# Substitutions in a minibinder against a Caenorhabditis galectin

Target, a Caenorhabditis galectin (possibly a single domain of it): MAAPILNPSVPGTFALPFGVRSGLQIAVNGLVKHKKDFVVNLISGGNIALHVNFRFEKQKIVAINAKIDNAWGNEISHANPLHHDQAFDLQIRVYPGYFHITTNGVLLGDFPHRLPFESIQAINLEGKVHINNVQYSQFH

Starting design, an 84-residue helical minibinder: SISDYDNDDDEGKTLEEILEDYQDQLEDLEKLYKNLTDQVTAARKSKENPKLYLKLAIIVLKLIGRKKAKIANVKARIAEAKAQ

The site spans several of the galectin's strands and neighboring loops. Helix 2 of the binder lies along target Pro11, Gly12 and Thr13, helix 3 meets target Ala15, Ile43, Gly45 and Gln121, and helix 1 reaches toward target Asn41 and Lys58. All structures here are models, so every effect on binding is a prediction. Each mutant is made from the incumbent, the best design so far, and compared with it. Substitutions are always in the binder.

Mutant 1. D8N replaces Asp8 in helix 1, which has no lasting contact with the target. The mutant is a far poorer predicted binder and is dropped. It cannot be placed reliably on the galectin, and the contacts do not explain why losing this charge matters so much.

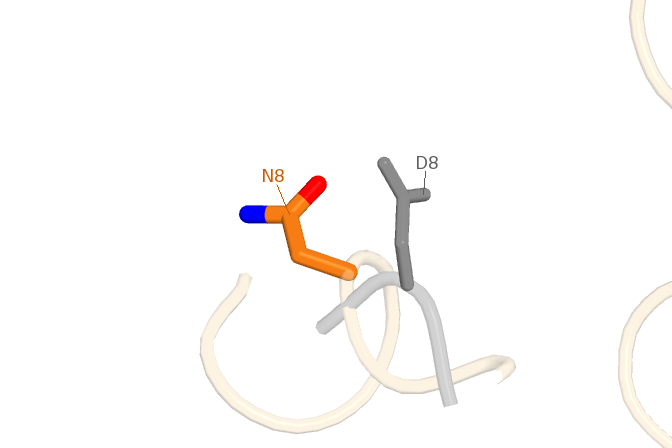
D8N, with the old side chain gray and the new one orange; target residues, blue in these close-ups, are too distant to appear. Dashes in these pictures mark polar contacts in a single prediction; some don't hold up in repeat predictions, and the text doesn't count them.

Mutant 2. D8N+N35Q pairs the same substitution with one at Asn35 in helix 2, which rests on target Gly12 and hydrogen-bonds to the backbone of target Thr13. This is a better predicted binder, and both substitutions are kept. Gln35 preserves those contacts and also reaches target Phe14, while Asn8 only grazes target Lys58. Salt bridges to target Lys128 are lost. Since D8N fares badly alone, the longer amide at 35 probably supplies the gain.

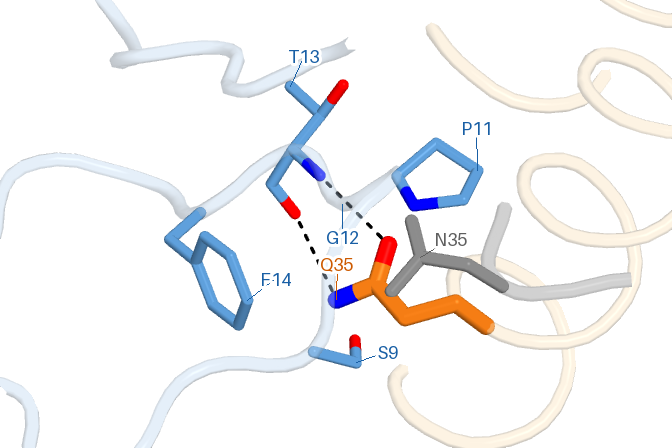
N35Q beside target Ser9, Pro11, Gly12, Thr13 and Phe14.

Mutant 3. I2L+D4N alters helix 1. Ile2 packs against target Asn124 and makes a backbone hydrogen bond to target Glu126; Asp4 forms a salt bridge with target Lys67 and a backbone hydrogen bond to target Trp72. The mutant is neither a better nor a poorer predicted binder, so the incumbent stays. Leu2 packs on target Ile43 and Asn4 brushes target His51, which suggests that the original contacts are replaceable.

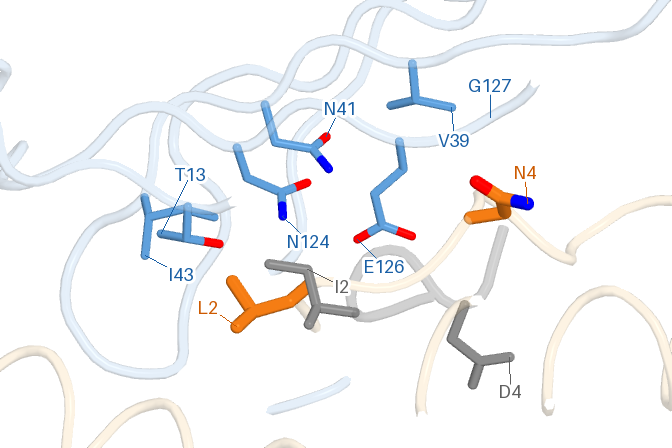
I2L+D4N, with target residues including Asn41, Ile43, Asn124 and Glu126.

Mutant 4. L32Y+L52A changes Leu32 in helix 2, which covers target Pro11, Gly12 and Thr13, and Leu52 in helix 3, which lies against target Ala15 and Gln121. The result is a much poorer predicted binder and is discarded. No dependable pose emerges. Tyrosine may crowd the target backbone, or alanine may leave a gap; the pair cannot separate these causes.

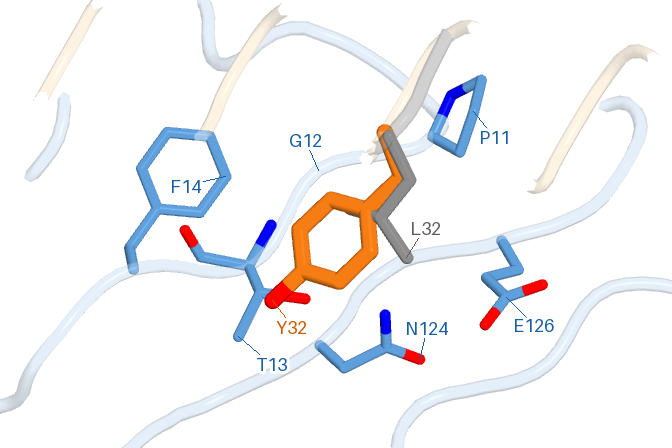
L32Y laid onto the earlier design's pose, near target Pro11, Gly12, Thr13 and Phe14.

Mutant 5. Q25K replaces Gln25 in helix 2, which makes no steady target contact. A better predicted binder results and becomes the incumbent. Lys25 has no steady contact either, but binder Asp24 and Asp28 regain their salt bridges to target Lys128. The effect is presumably indirect, perhaps through charge balance on this acidic helix.

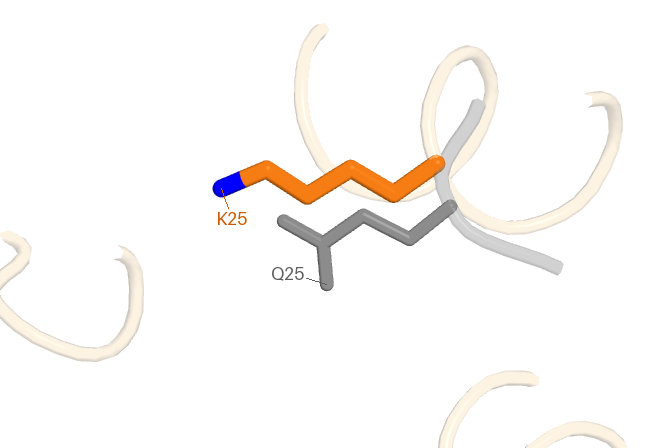
Q25K, with no target residue near enough to draw.

Mutant 6. D9F replaces Asp9 in helix 1, which only skims target Lys58. The mutant is an about equally good predicted binder and is not kept. Phe9 packs against that lysine, whose long aliphatic stem can support a ring, but this may merely offset the loss of a complementary charge.

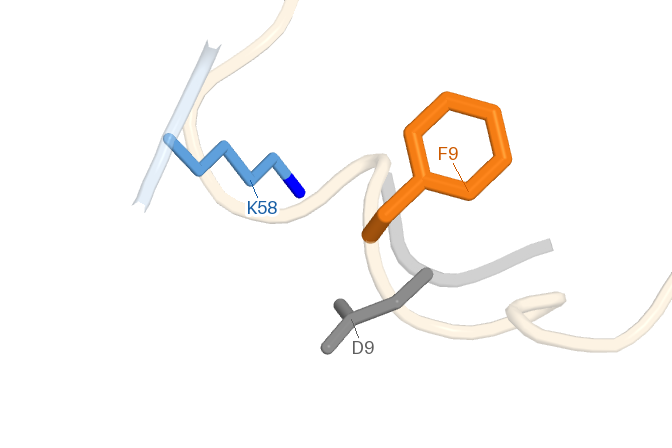
D9F next to target Lys58.

Mutant 7. I2L+K55D changes Ile2, now against target Ile48 and backbone-bonded to target Glu126, and Lys55 in helix 3, which rests on target Gly45. It is a comparable predicted binder, and the incumbent stands. Leu2 again finds target Ile43, while Asp55 loses touch with the galectin. The lysine's packing seems dispensable here, unless the two effects cancel.

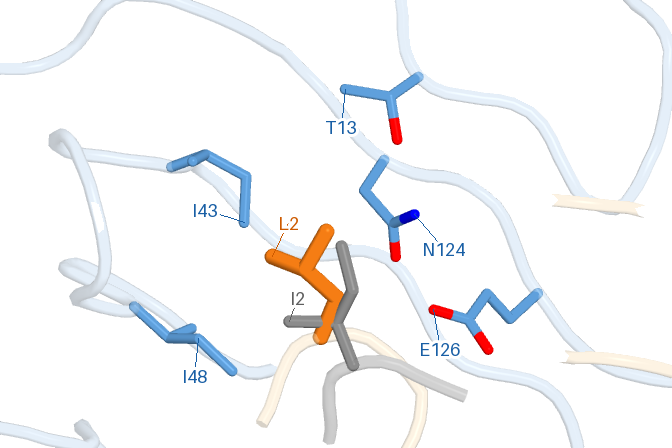
I2L among target Thr13, Ile43, Ile48, Asn124 and Glu126.

Mutant 8. Q39H replaces Gln39 in helix 2, which hydrogen-bonds to the backbone of target Thr13. The mutant proves a far poorer predicted binder and is set aside. His39 keeps the bond and adds packing on target Phe14, so the contacts do not account for the loss. A rigid ring may fit here less comfortably than a flexible amide.

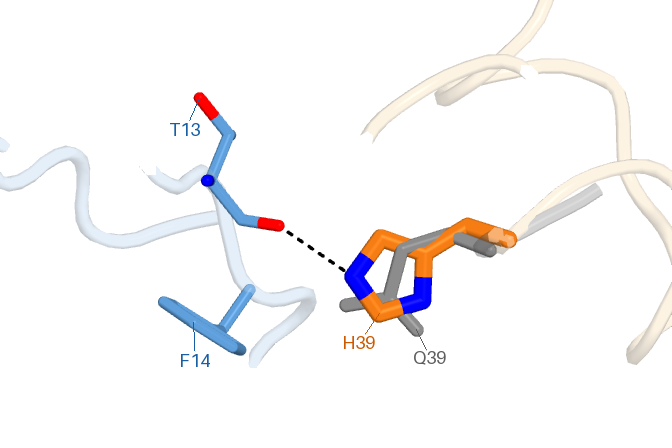
Q39H beside target Thr13 and Phe14.

Mutant 9. I2M+Y53G changes Ile2, still at target Ile48 and Glu126, and Tyr53 in helix 3, which packs on target Ala15 and hydrogen-bonds to its backbone. This is a much poorer predicted binder, and neither substitution is kept. Its placement on the target is uncertain. Glycine removes the tyrosine's contacts and tends to weaken helices, making it the likelier cause, though methionine is not tested alone.

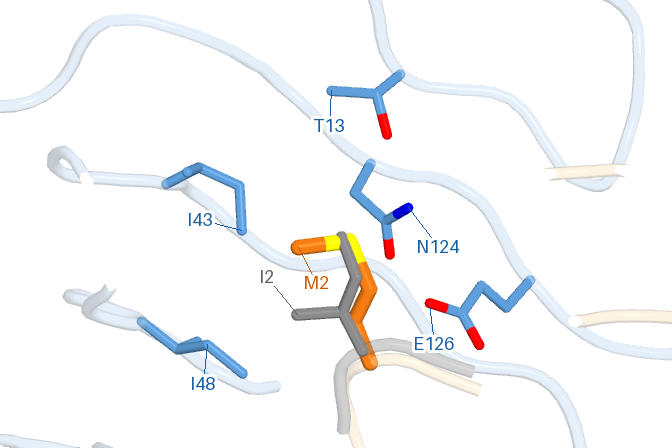
I2M among target Thr13, Ile43, Ile48, Asn124 and Glu126.

Mutant 10. L36Y replaces Leu36 in helix 2, which hardly reaches target Thr13. The mutant takes over as incumbent, being a better predicted binder. Tyr36 both packs against the threonine and hydrogen-bonds to it, and binder Lys13 gains a salt bridge with target Glu57, although binder Gln39 loses its hydrogen bond. A long ring with a polar tip plausibly suits threonine, which offers a methyl group and a hydroxyl.

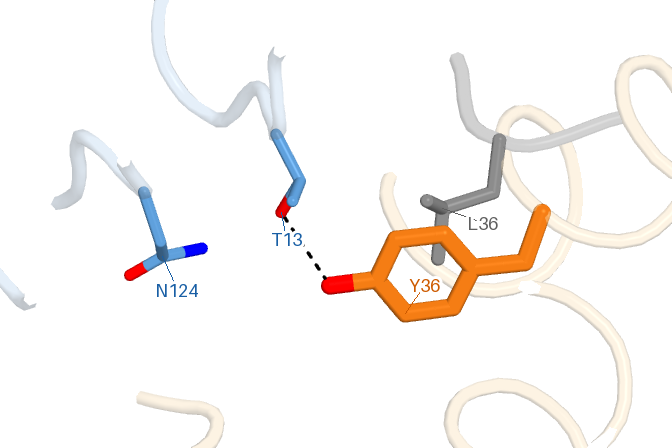
L36Y with target Thr13 and Asn124.

Mutant 11. D9F+E11K changes Asp9, which now lacks a steady target contact, and Glu11 in the following loop, which grazes target Lys58. Together they give a better predicted binder, and both are carried forward. Lys11 packs on target Gln59, while Phe9 makes no persistent contact. D9F was neutral in an earlier background, which points toward E11K, but the gain could need both. Trimming the binder's dense negative charge may also help.

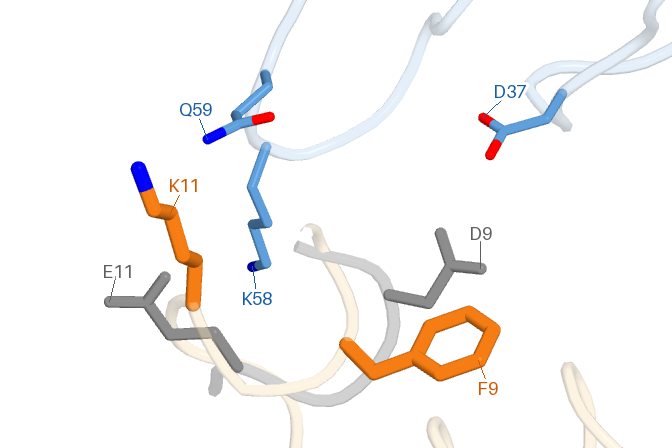
D9F+E11K near target Asp37, Lys58 and Gln59.

Mutant 12. I2F+N8H alters Ile2, which packs on target Glu126 and bonds to it through the backbone, and Asn8, which lightly touches target Arg55 and Gln59. The mutant is much the same as a predicted binder and is not adopted. Phe2 keeps the bond and covers target Ile43 and Ile48, His8 remains peripheral, and binder Lys11 leaves target Gln59. Extra hydrophobic bulk at position 2 appears to bring little overall.

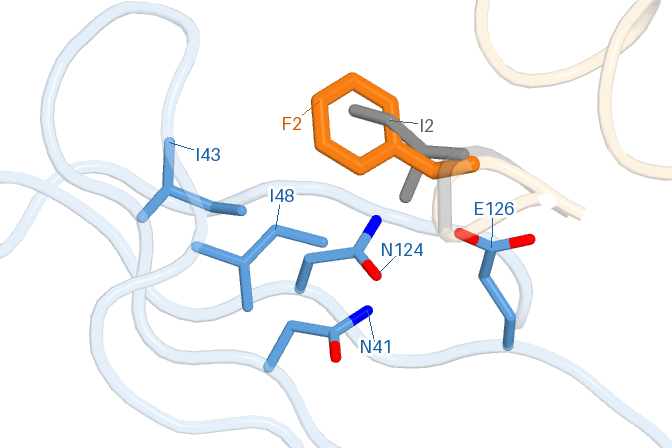
I2F among target Asn41, Ile43, Ile48, Asn124 and Glu126.

Mutant 13. Y53T replaces Tyr53, which hydrogen-bonds to the backbone of target Ala15. It is a poorer predicted binder, so the tyrosine stays. The new threonine makes no steady contact, and helix 1 rearranges, bringing binder Asp6 near the like-charged target Glu75. Threonine has a hydroxyl but is probably too short to deliver it, consistent with the loss in the mutant carrying Y53G.

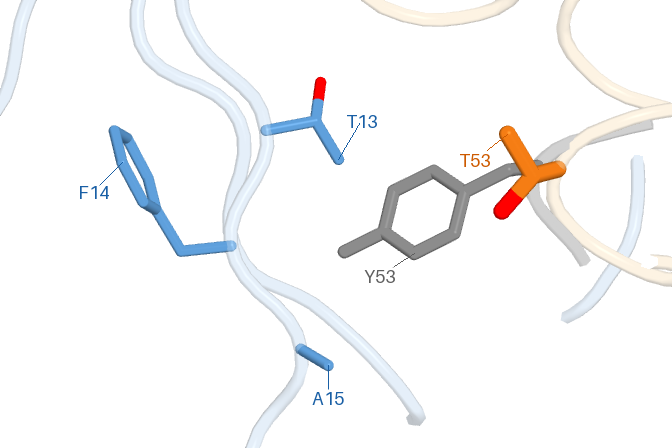
Y53T beside target Thr13, Phe14 and Ala15.

Mutant 14. Y5F+Y36F removes the hydroxyls of two tyrosines. Tyr5 in helix 1 packs on target His51, Arg55 and Trp72 and hydrogen-bonds to target Glu75; Tyr36 packs on and bonds to target Thr13. A far poorer predicted binder results, and both tyrosines remain. Phe5 retains only a glancing contact with target Trp72, while Phe36 still packs on the threonine without bonding. At least one hydroxyl likely matters, but the pair does not show which.

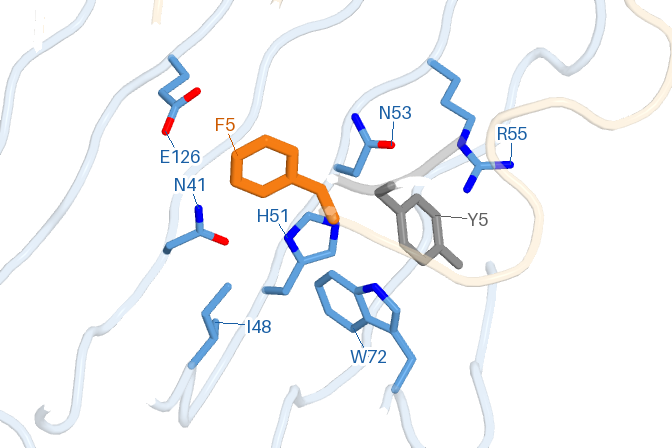
Y5F with target residues including His51, Asn53, Arg55 and Trp72.

Mutant 15. Q35K replaces Gln35, which lies on target Gly12 and Thr13 and hydrogen-bonds to the latter's backbone. The mutant is a much poorer predicted binder and is rejected. Modeling finds no convincing pose. Asparagine and glutamine both bond here, so the spot probably favors a neutral amide over a charge that is costly to bury.

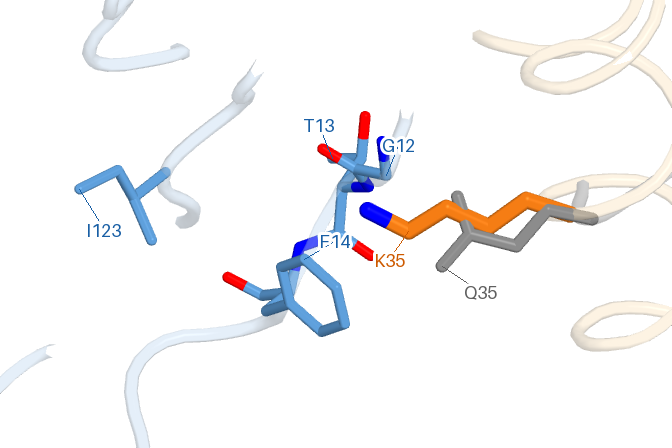
Q35K laid onto the earlier design's pose, near target Gly12, Thr13, Phe14 and Ile123.

Mutant 16. I2Q+T41K changes Ile2, packed on and backbone-bonded to target Glu126, and Thr41 in helix 2, which has no steady target contact. This is a better predicted binder and replaces the incumbent. The pose shifts: Gln2 hydrogen-bonds to target His51 and Arg55 and packs on target Trp72, while binder Tyr5 moves to target Asp37, Lys58 and Gln59. An amide can make polar bonds unavailable to the hydrophobic side chains tried at position 2, which may explain the gain. Lys41 has no steady contact, but an indirect contribution cannot be excluded.

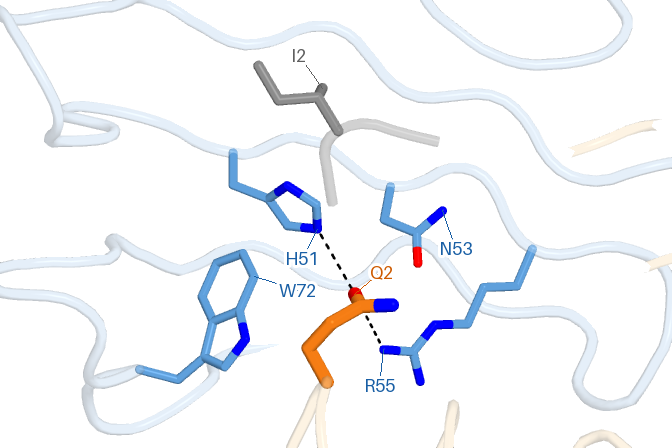
I2Q with the old binder laid onto the new pose, near target His51, Asn53, Arg55 and Trp72.

Mutant 16 is the best design overall, a far better predicted binder than the start, with a confidently modeled interface. It carries I2Q+D8N+D9F+E11K+Q25K+N35Q+L36Y+T41K.

Final design: SQSDYDNNFDKGKTLEEILEDYQDKLEDLEKLYKQYTDQVKAARKSKENPKLYLKLAIIVLKLIGRKKAKIANVKARIAEAKAQ

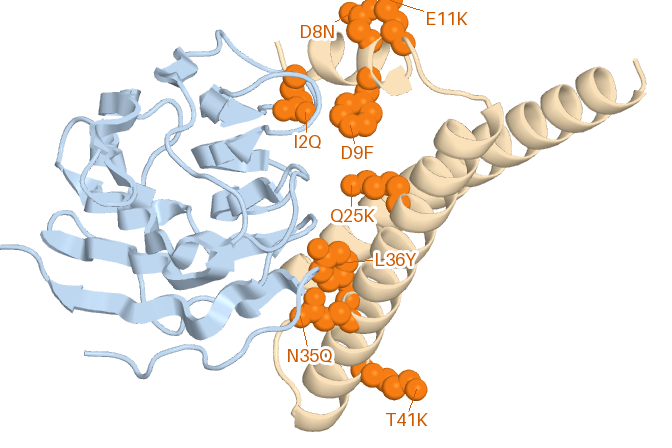
The final complex, with the target pale blue, the binder pale orange and side chains that differ from the start as orange spheres.

The predictions favor a binder that fits closely along target Pro11 to Ala15 and hydrogen-bonds to its exposed backbone. On the binder, that means a neutral amide at 35, preferably glutamine, and tyrosines at 36 and 53 long enough to reach target Thr13 and Ala15. Binder Leu32 and Leu52 supply packing and are best retained, though they are only tested together.

At the polar patch around target His51, Arg55 and Trp72, the models favor binder side chains that can both pack and hydrogen-bond, as Gln2 and Tyr5 do. In the final pose, binder Phe9 and Lys11 engage the target loop around Lys58, and binder Lys25 forms a salt bridge with target Glu126. The predictions argue against lysine at binder position 35, histidine at 39, small residues at 53, and removing the hydroxyls at 5 and 36 together. Added hydrophobic contact alone does not reliably make a better predicted binder.